# Replacing side chains on a nanobody against a DUF2188 protein

The target is a DUF2188 domain-containing protein from Bacillota.

Target sequence: MPWTMNDYPNTWKNFDELERKKAIDIGNAMLKDGYKEGDVIPIATQQAKDWYKDATKDELDELKHKHITQHQKDQSANPKLNDENVHVYFEDDEWKVKTEGAKQASDTFEKKADATKRAQDIADNRGTKVIEHNKNETS

Starting nanobody, numbered sequentially along the chain: QWQLVESGGGLVQAGGSLRLSCTASGFTLSTYLNGWYRQTAGNEREWVAFILTSGSTYYADSVKGRFTISRDNAKNTVYLQMNSLKPEDTAVYYCAALDTSTVIFSWGQGTPVTVSS

Here is the predicted structure of the unmutated complex.
Amino acid sequence: MPWTMNDYPNTWKNFDELERKKAIDIGNAMLKDGYKEGDVIPIATQQAKDWYKDATKDELDELKHKHITQHQKDQSANPKLNDENVHVYFEDDEWKVKTEGAKQASDTFEKKADATKRAQDIADNRGTKVIEHNKNETS
Amino acid sequence: QWQLVESGGGLVQAGGSLRLSCTASGFTLSTYLNGWYRQTAGNEREWVAFILTSGSTYYADSVKGRFTISRDNAKNTVYLQMNSLKPEDTAVYYCAALDTSTVIFSWGQGTPVTVSS
């Protein structure tokens, strides 16, 4: 069962808030991949400490606004989208990234390479594929 | 292009040694939590070893003392040194990297290791 900021191992009780949030984020990713809690807790603990020690202001701000339960809610709310391929396409003079079946692009970029990199990150996390489209295919 | 490329697998007799390599391209491995997993007969996936961004290492009980994980940041490569190999170590070995900022896992294609008696 995934952890939340309201339900986490006692090991993380005395962490700073963002340090704890990072431990939860790492730990939940490992649990999703099938690791057992007893193995996950010591690894996520140390990796979160190491990350937090050197984290930049931008990295901390990004974590502060991250919704760490989003993957669980996405599956229960829109499980079809979590298993779908990721499209890279050109529209409105920009390169866009969209999950198959979504109504809106999740990301936009000036360069195709940046959009492809983002799409590959998403698809790799799901175990699905990236489908790239040529500019002519969207006209 | 983002990818993890594994190498070093093969056939080896029991008691022998192999070194697996996992080279990253398109990203810098030193900011990742790196690990090796294996899938054995019966399709069970088993973690083997992790190396943290700090260099700290963790091992499954079944391989502790025989396997060593290491990272060469200059070569952007993670290694698994496997010594005193046993037939039960026969598996497909996968390299994995967890981006500690985005918390996204990346996986290699796997490299088969067969340990014969």
């Amino acid at each position: 069962m995934p952890w939340t900021m309201n339900d986490y191992p006692n090991t993380w009780k005395n962490f700073d808030e963002l340090e704890r949030k990072k431990a939860i984020d790492i730990g939940n990713a490992m649990l999703k991949d099938g690791y057992k809690e007893g193995d996950v807790i010591p690894i996520a603990t140390q990796q979160a400490k190491d990350w937090y020690k050197d984290a930049t202001k931008d990295e901390l701000d990004e974590l502060k606004h991250k919704h760490i339960t989003q993957h669980q809610k996405d599956q229960s709310a829109n499980p079809k989208l979590n298993d779908e391929n990721v499209h890279v396409y050109f529209e409105d003079d920009e390169w866009k990234v969209k999950t198959e079946g979504a109504k809106q692009a999740s990301d936009t970029f000036e360069k195709k390479a940046d959009a492809t990199k983002r799409a590959q990150d998403i698809a790799d996390n799901r175990g699905t594929k990236v489908i790239e489209h040529n500019k002519n295919e969207t006209s | 292009q983002w990818q993890l490329v594994e190498s070093g697998g093969g056939l080896v007799q029991a008691g022998g040694s192999l070194r697996l390599s996992c080279t990253a391209s398109g990203f810098t491995l030193s900011t990742y939590l790196n690990g090796w997993y294996r899938q054995t007969a019966g399709n069970e996936r088993e973690w083997v070893a992790f190396i943290l961004t700090s260099g700290s290492t963790y091992y499954a009980d079944s391989v502790k003392g025989r396997f060593t994980i290491s990272r060469d940041n200059a070569k952007n490569t993670v290694y698994l040194q496997m010594n005193s190999l046993k037939p039960e170590d026969t598996a497909v070995y996968y390299c994995a990297a967890l981006d500690t900022s985005t918390v996204i896992f990346s996986w290699g294609q796997g490299t088969p290791v067969t340990v014969s008696s």

All structures and outcomes here are computed rather than measured, and real binding may differ.

## CDR2 and its neighboring loops

What happens when the binder takes Leu52 to His and Thr102 to Asn?

Prediction: The variant ranks far lower than the starting design. Leu52 in CDR2 rests against the target's Gln46 and Gln47, while the backbone of Thr102 in CDR3 hydrogen-bonds to target Lys66. The variant cannot be placed reliably, so its new contacts are unknown.

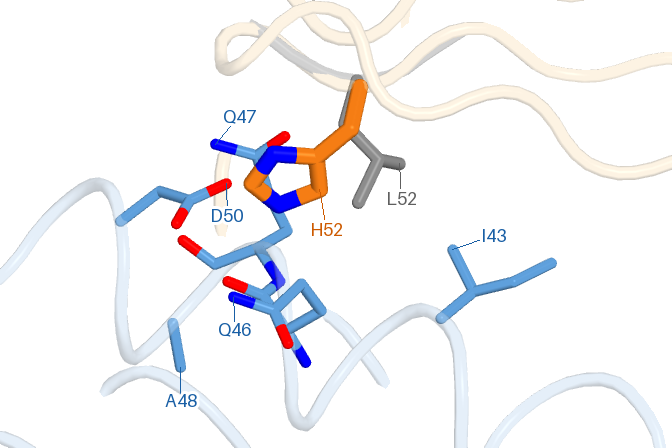
Leu52 to His, overlaid on the earlier pose near target Gln46 and Gln47, with the old side chain gray, the new one orange and target residues blue. The close-ups each come from a single predicted structure, whose polar contacts are dashed; some don't hold up in repeat predictions, and the text doesn't count them.

How does the binder fare with Leu33 to Phe in CDR1 and Tyr58 to Glu in CDR2?

Prediction: It is a much poorer predicted binder, with no dependable pose. Both original residues touch the target's Ile43. Extra bulk or a charge may be unwelcome beside this hydrophobic side chain.

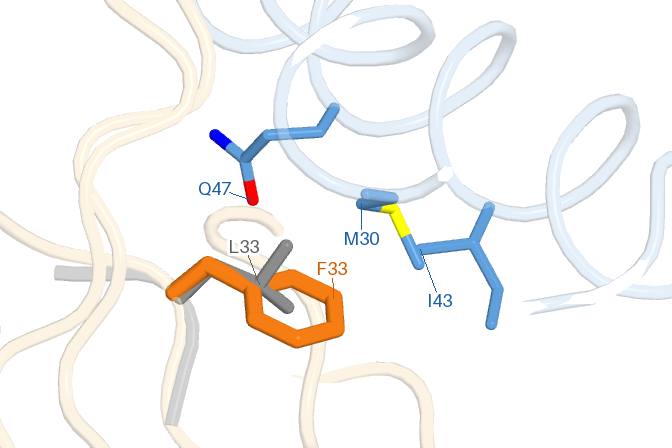
Leu33 to Phe, overlaid on the earlier pose near target Met30, Ile43 and Gln47.

What about Tyr58 to Phe alone?

Prediction: It ranks about the same, so the starting design stays. With the hydroxyl gone, the pose shifts and the ring meets target Pro42 and Gln46 as well as Ile43, which binder Trp47 now also touches. Broader contact does not guarantee a gain.

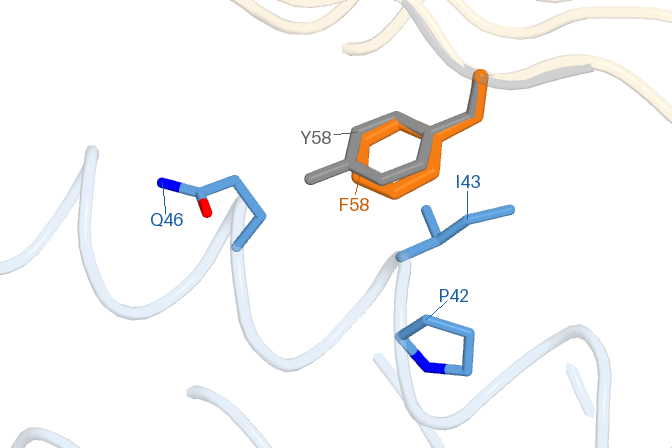
Tyr58 to Phe near target Pro42, Ile43 and Gln46, with the old binder overlaid on the new pose.

And Tyr58 to Met together with Thr102 to Ser?

Prediction: This pair underperforms in silico, and its placement is uncertain. Flexible methionine may cover target Ile43 less well than a ring, though the replacement beside target Lys66 could also matter.

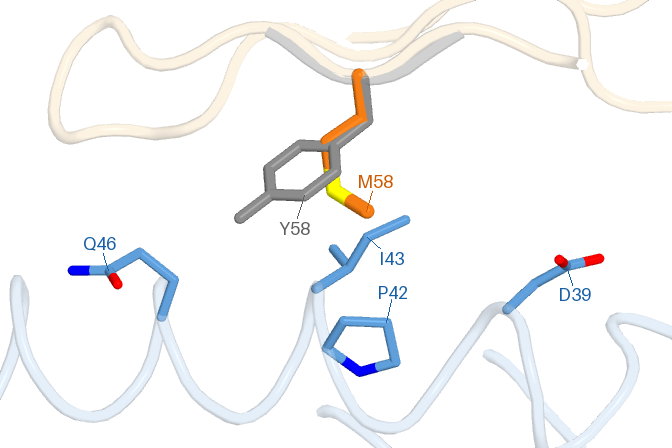
Tyr58 to Met, overlaid on the earlier pose near target Pro42 and Ile43.

What do the binder replacements Tyr32 to Arg and Thr53 to Ser do?

Prediction: The variant is predicted to bind more weakly, and has no clear pose. Tyr32 in CDR1 has no steady partner, but Thr53 lies against target Gln47 and hydrogen-bonds to it through backbone and side chain. Serine keeps the hydroxyl but lacks a methyl group that may support that fit.

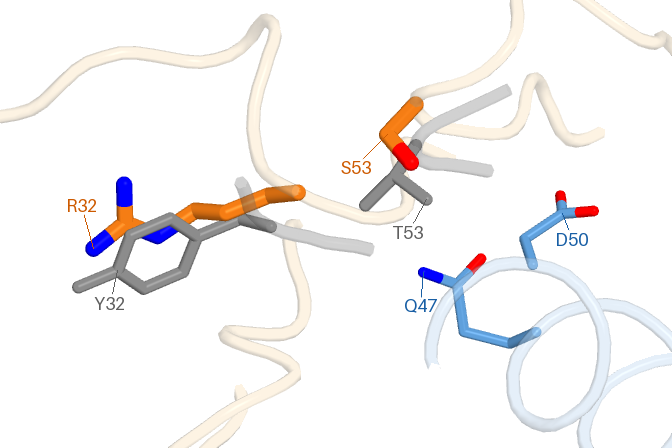
Thr53 to Ser and Tyr32 to Arg, with target Gln47 and Asp50.

What if the binder takes two aromatics, Leu33 to Phe and Leu52 to Trp?

Prediction: It ranks far lower. The leucines sit along the target helix bearing Ile43, Gln46 and Gln47. Large rings may crowd this surface, though there is no trustworthy pose to confirm it.

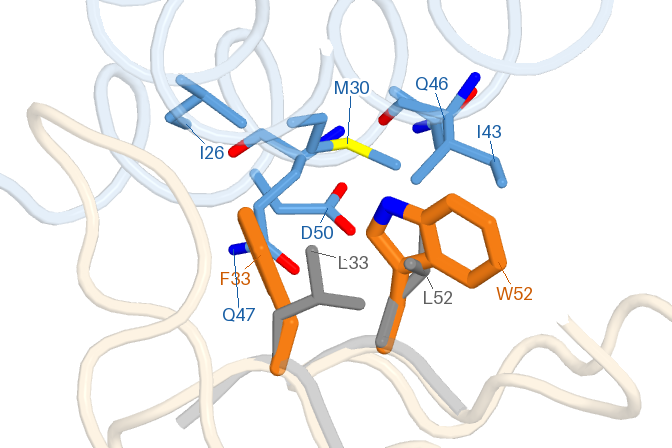
Leu52 to Trp and Leu33 to Phe, overlaid on the earlier pose near target Ile43, Gln46 and Gln47.

How about Leu52 to Phe with Phe105 to Tyr in CDR3?

Prediction: The result is a poorer predicted binder, without a settled pose. The pair alters both the contact with target Gln46 and Gln47 and the ring lying on target Ala29, Met30 and Asp33. This round cannot separate their effects.

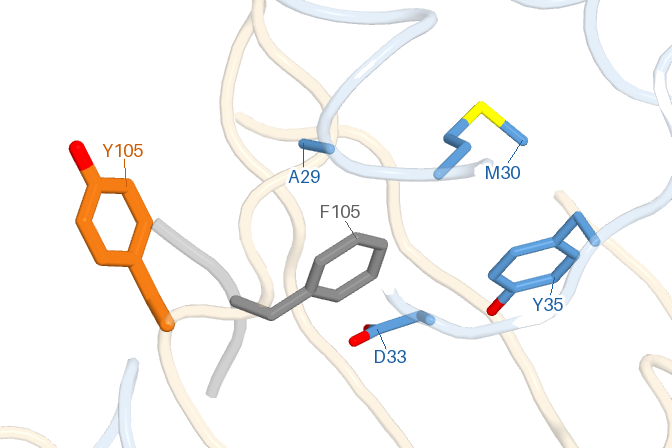
Phe105 to Tyr, overlaid on the earlier pose near target Ala29, Met30 and Asp33.

What follows from Leu52 to Thr and Thr53 to Tyr, side by side in CDR2?

Prediction: The variant underperforms badly in silico and cannot be positioned with confidence. Both original residues contact target Gln47, so a shorter, polar side chain beside a bulky ring may spoil that fit. The starting sequence remains the best design so far.

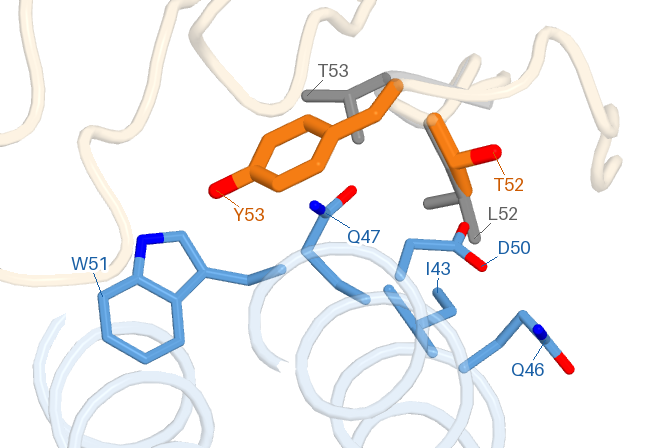
Leu52 to Thr and Thr53 to Tyr, overlaid on the earlier pose near target Gln46, Gln47 and Asp50.

## CDR3 and CDR2 across the target's helices

What do Thr100 to Ile and Val103 to Tyr do in CDR3?

Prediction: The variant ranks higher, and both replacements carry forward. Ile100 keeps threonine's backbone hydrogen bond to target Lys22 and its contact with Gln47, and adds target Trp51. Where valine touches only target Asp25, Tyr103 also covers Ile26 and Ala29 and hydrogen-bonds to Lys22 and Asp25. The pose shifts, bringing binder Phe105 against target Tyr35. Either larger side chain may help by filling unused space.

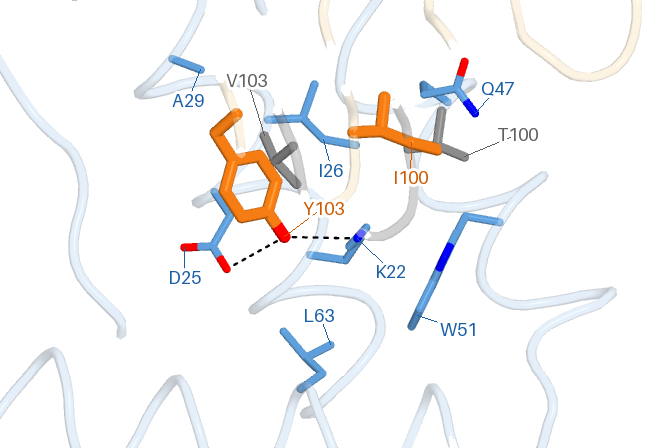
Val103 to Tyr and Thr100 to Ile, with target Lys22, Asp25, Ile26 and Trp51.

On this background, what about Ser54 to Gly and Tyr58 to Phe in CDR2?

Prediction: The pair is predicted to bind more tightly and becomes the best design so far. Gly54 gives up serine's hydrogen bond to target Asp50 and only grazes it. Phe58 again spreads from target Ile43 onto Pro42 and Gln46, while binder Leu33 leaves Ile43 as the pose shifts. Phe58 alone was neutral earlier, so glycine may let the loop settle differently, although it is not tested alone.

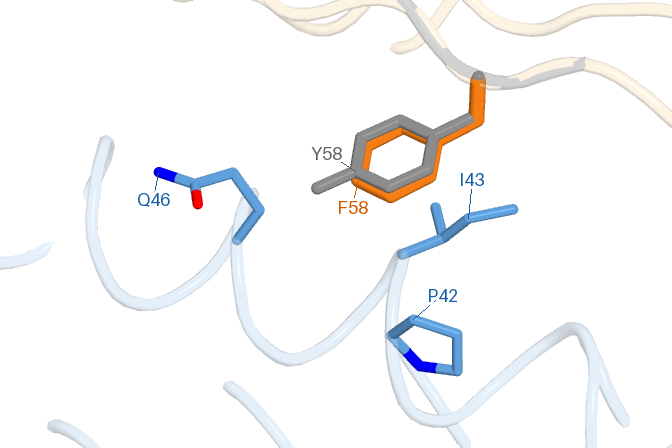
Tyr58 to Phe beside target Pro42, Ile43 and Gln46, with the old binder overlaid on the new pose.

What happens with the binder's Phe58 to Met and Tyr103 to Arg?

Prediction: Binding is expected to be far weaker, and no reliable pose emerges. The variant loses one ring from the target's Ile43 patch and another from Asp25, Ile26, Ala29 and His71. Arginine could in principle pair with Asp25, but flexible chains may be poor substitutes for flat rings here.

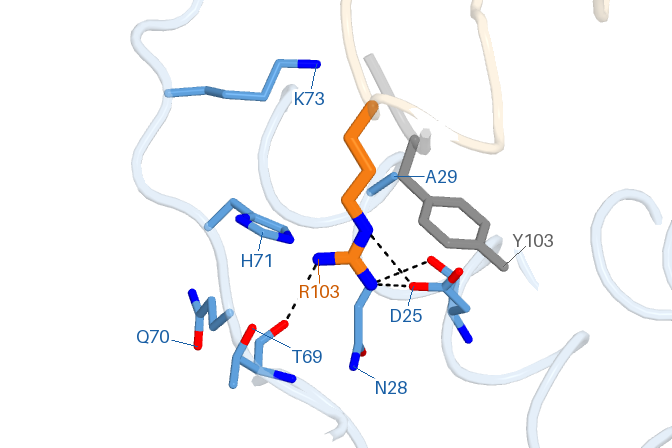
Tyr103 to Arg, with target Asp25, Ala29 and His71.

How does a more polar CDR3 fare, with Ile100 to Gln and Phe105 to Arg?

Prediction: It ranks far lower. Gln100 keeps the backbone bond to target Lys22 but trades packing against Gln47 and Trp51 for a hydrogen bond to Gln47. Arg105 forms a salt bridge with target Asp33 in place of the ring's contacts with Met30, Asp33 and Tyr35. In the shifted pose, binder Arg45 loses its own bridge to Asp33, and binder Trp47 its hydrogen bond to target Asp39. The new polar links apparently do not repay these losses.

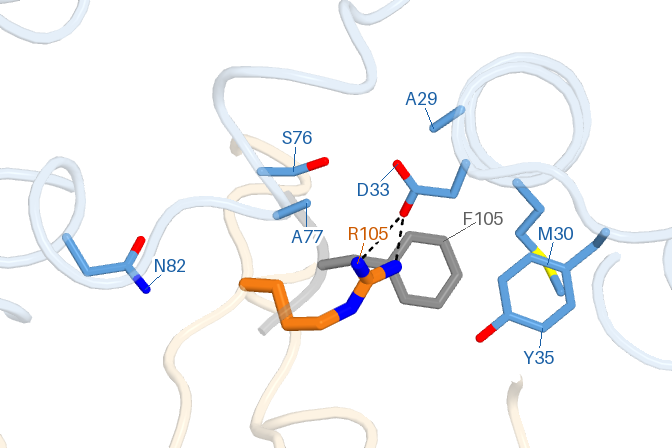
Phe105 to Arg, with target Met30, Asp33 and Tyr35.

## Around the target's Gln46 and Tyr35

What comes of Ser56 to Thr in CDR2 and Ile104 to Leu in CDR3?

Prediction: The ranking is essentially unchanged, and the pair is not kept. Thr56 rests on target Gln46, which serine only brushes. Neither side chain at binder position 104 makes steady contact.

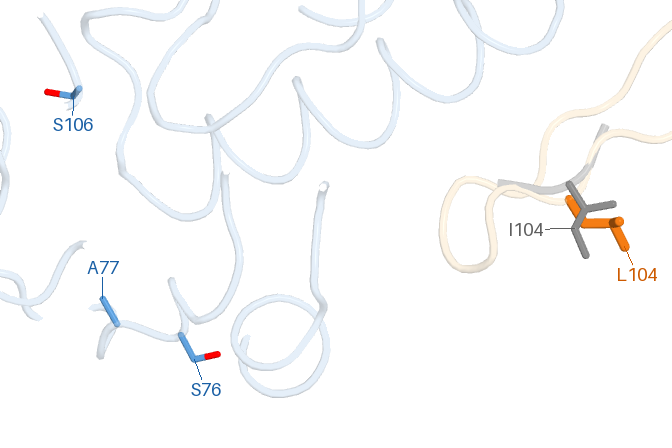
Ile104 to Leu, with target Ser76, Ala77 and Ser106.

And if Ser56 to Thr comes with Phe50 to Ile, also in CDR2?

Prediction: This is a better predicted binder, and both replacements stay. Thr56 again meets target Gln46. Ile50 keeps phenylalanine's contact with target Tyr35 but lets go of Met30 and Ile43, and binder Arg45 loses its salt bridge to target Asp33. The previous round points toward Ile50 or the combination, but the contacts do not explain the gain.

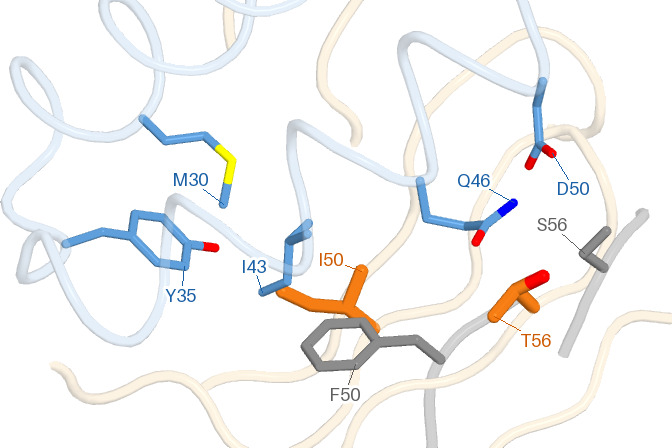
Phe50 to Ile and Ser56 to Thr, with target Tyr35, Ile43 and Gln46.

## CDR3 along the target's Lys22 to Asp33 helix

What is the effect of the binder's Leu98 to His and Ser101 to Thr?

Prediction: The variant underperforms by a wide margin in silico. Both positions touch only lightly, with 98 moving from target Ala29 and Met30 to Asp33, and 101 brushing more of the surface beyond target Lys22. The pose shifts, however: binder Gly54 and Tyr103 lose hydrogen bonds to target Asp50 and Lys22, respectively, and binder Phe105 leaves Asp33. The harm may therefore be indirect.

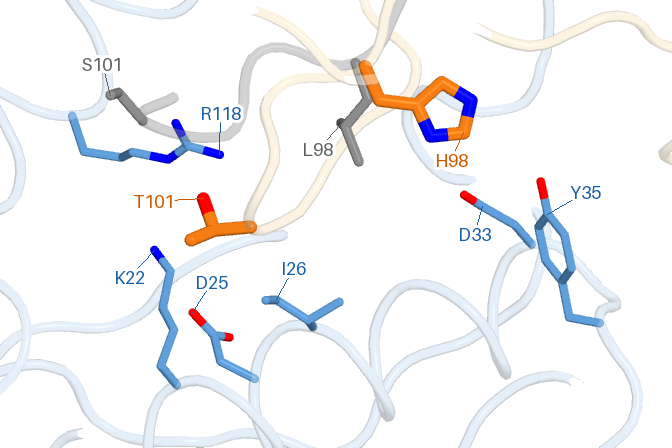
Ser101 to Thr and Leu98 to His near target Lys22, Asp25 and Asp33, with the old binder overlaid on the new pose.

What does Tyr103 to Asn do by itself?

Prediction: The variant is predicted to bind more weakly. Asn103 still hydrogen-bonds to target Asp25 and touches Ala29, but loses the bond to Lys22 and the packing against Asp25 and Ile26. The pose also shifts, breaking binder Gly54's backbone bond to target Asp50. Tyrosine's reach and broad face seem to matter beyond its bond to Asp25.

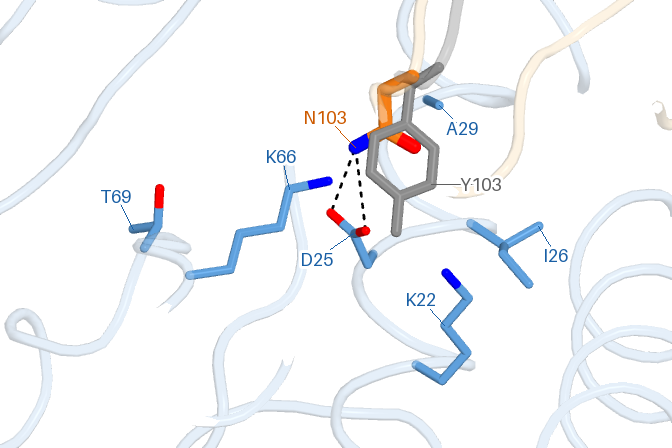
Tyr103 to Asn, with target Lys22, Asp25, Ile26 and Ala29.

And Phe105 to Tyr by itself?

Prediction: It outperforms the best design so far in silico and is kept. The ring stays against target Asp33 and now hydrogen-bonds to it. That plausibly outweighs losing binder Tyr37's packing against target Tyr35 and binder Tyr103's bond to target Lys22. The earlier setback with this replacement may thus reflect Leu52 to Phe, or the different background.

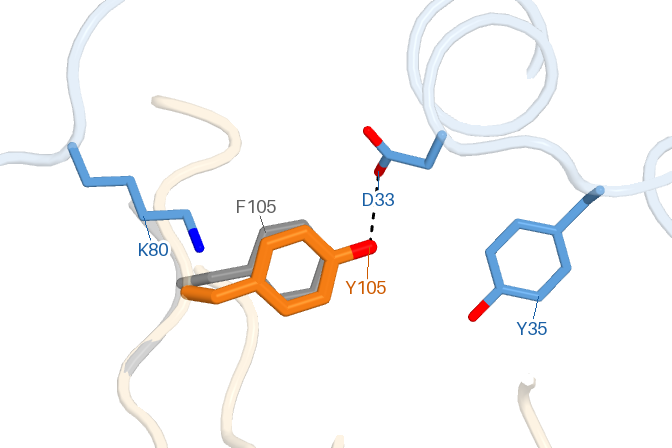
Phe105 to Tyr near target Asp33 and Tyr35, with the old binder overlaid on the new pose.

## The whole interface

The best design overall carries Phe50 to Ile, Ser54 to Gly, Ser56 to Thr, Tyr58 to Phe, Thr100 to Ile, Val103 to Tyr and Phe105 to Tyr. It ranks far higher than the start, with a confidently predicted interface.

Final sequence: QWQLVESGGGLVQAGGSLRLSCTASGFTLSTYLNGWYRQTAGNEREWVAIILTGGTTFYADSVKGRFTISRDNAKNTVYLQMNSLKPEDTAVYYCAALDISTYIYSWGQGTPVTVSS

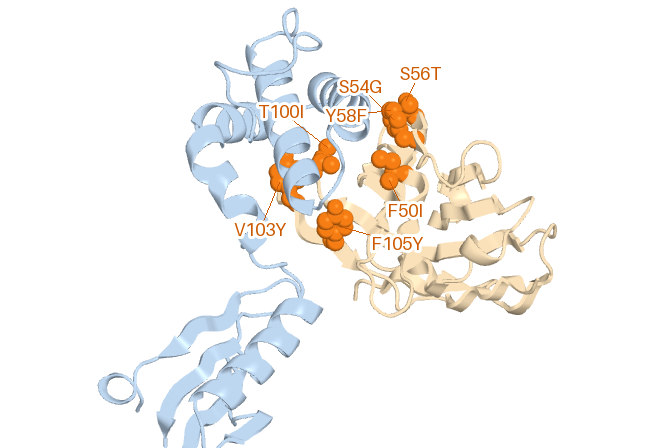
The final complex, with the target pale blue, the binder pale orange and side chains that differ from the start as orange spheres.

In CDR3, the predictions favor a hydrophobic Ile100 against target Gln47 and Trp51, plus tyrosines at 103 and 105 that both pack against and hydrogen-bond to target Asp25 and Asp33, respectively. In CDR2, they favor Leu52 and Thr53 at target Gln47, Gly54 with its backbone bonded to target Asp50, Thr56 at target Gln46 and an aromatic ring at 58 over target Pro42 and Ile43. The framework contributes Tyr37 and Trp47 at target Tyr35, and Asp61 in a salt bridge with target Lys36.

The predictions disfavor shrinking binder Tyr103 or trading packed side chains for charged ones. Every variant replacing binder Leu33, Leu52 or Thr53 also ranks lower, as does the one altering Leu98 and Ser101, though these replacements always come in pairs. Overall, the modelled target prefers close packing along its helices, with hydrogen bonds added where they leave that packing intact.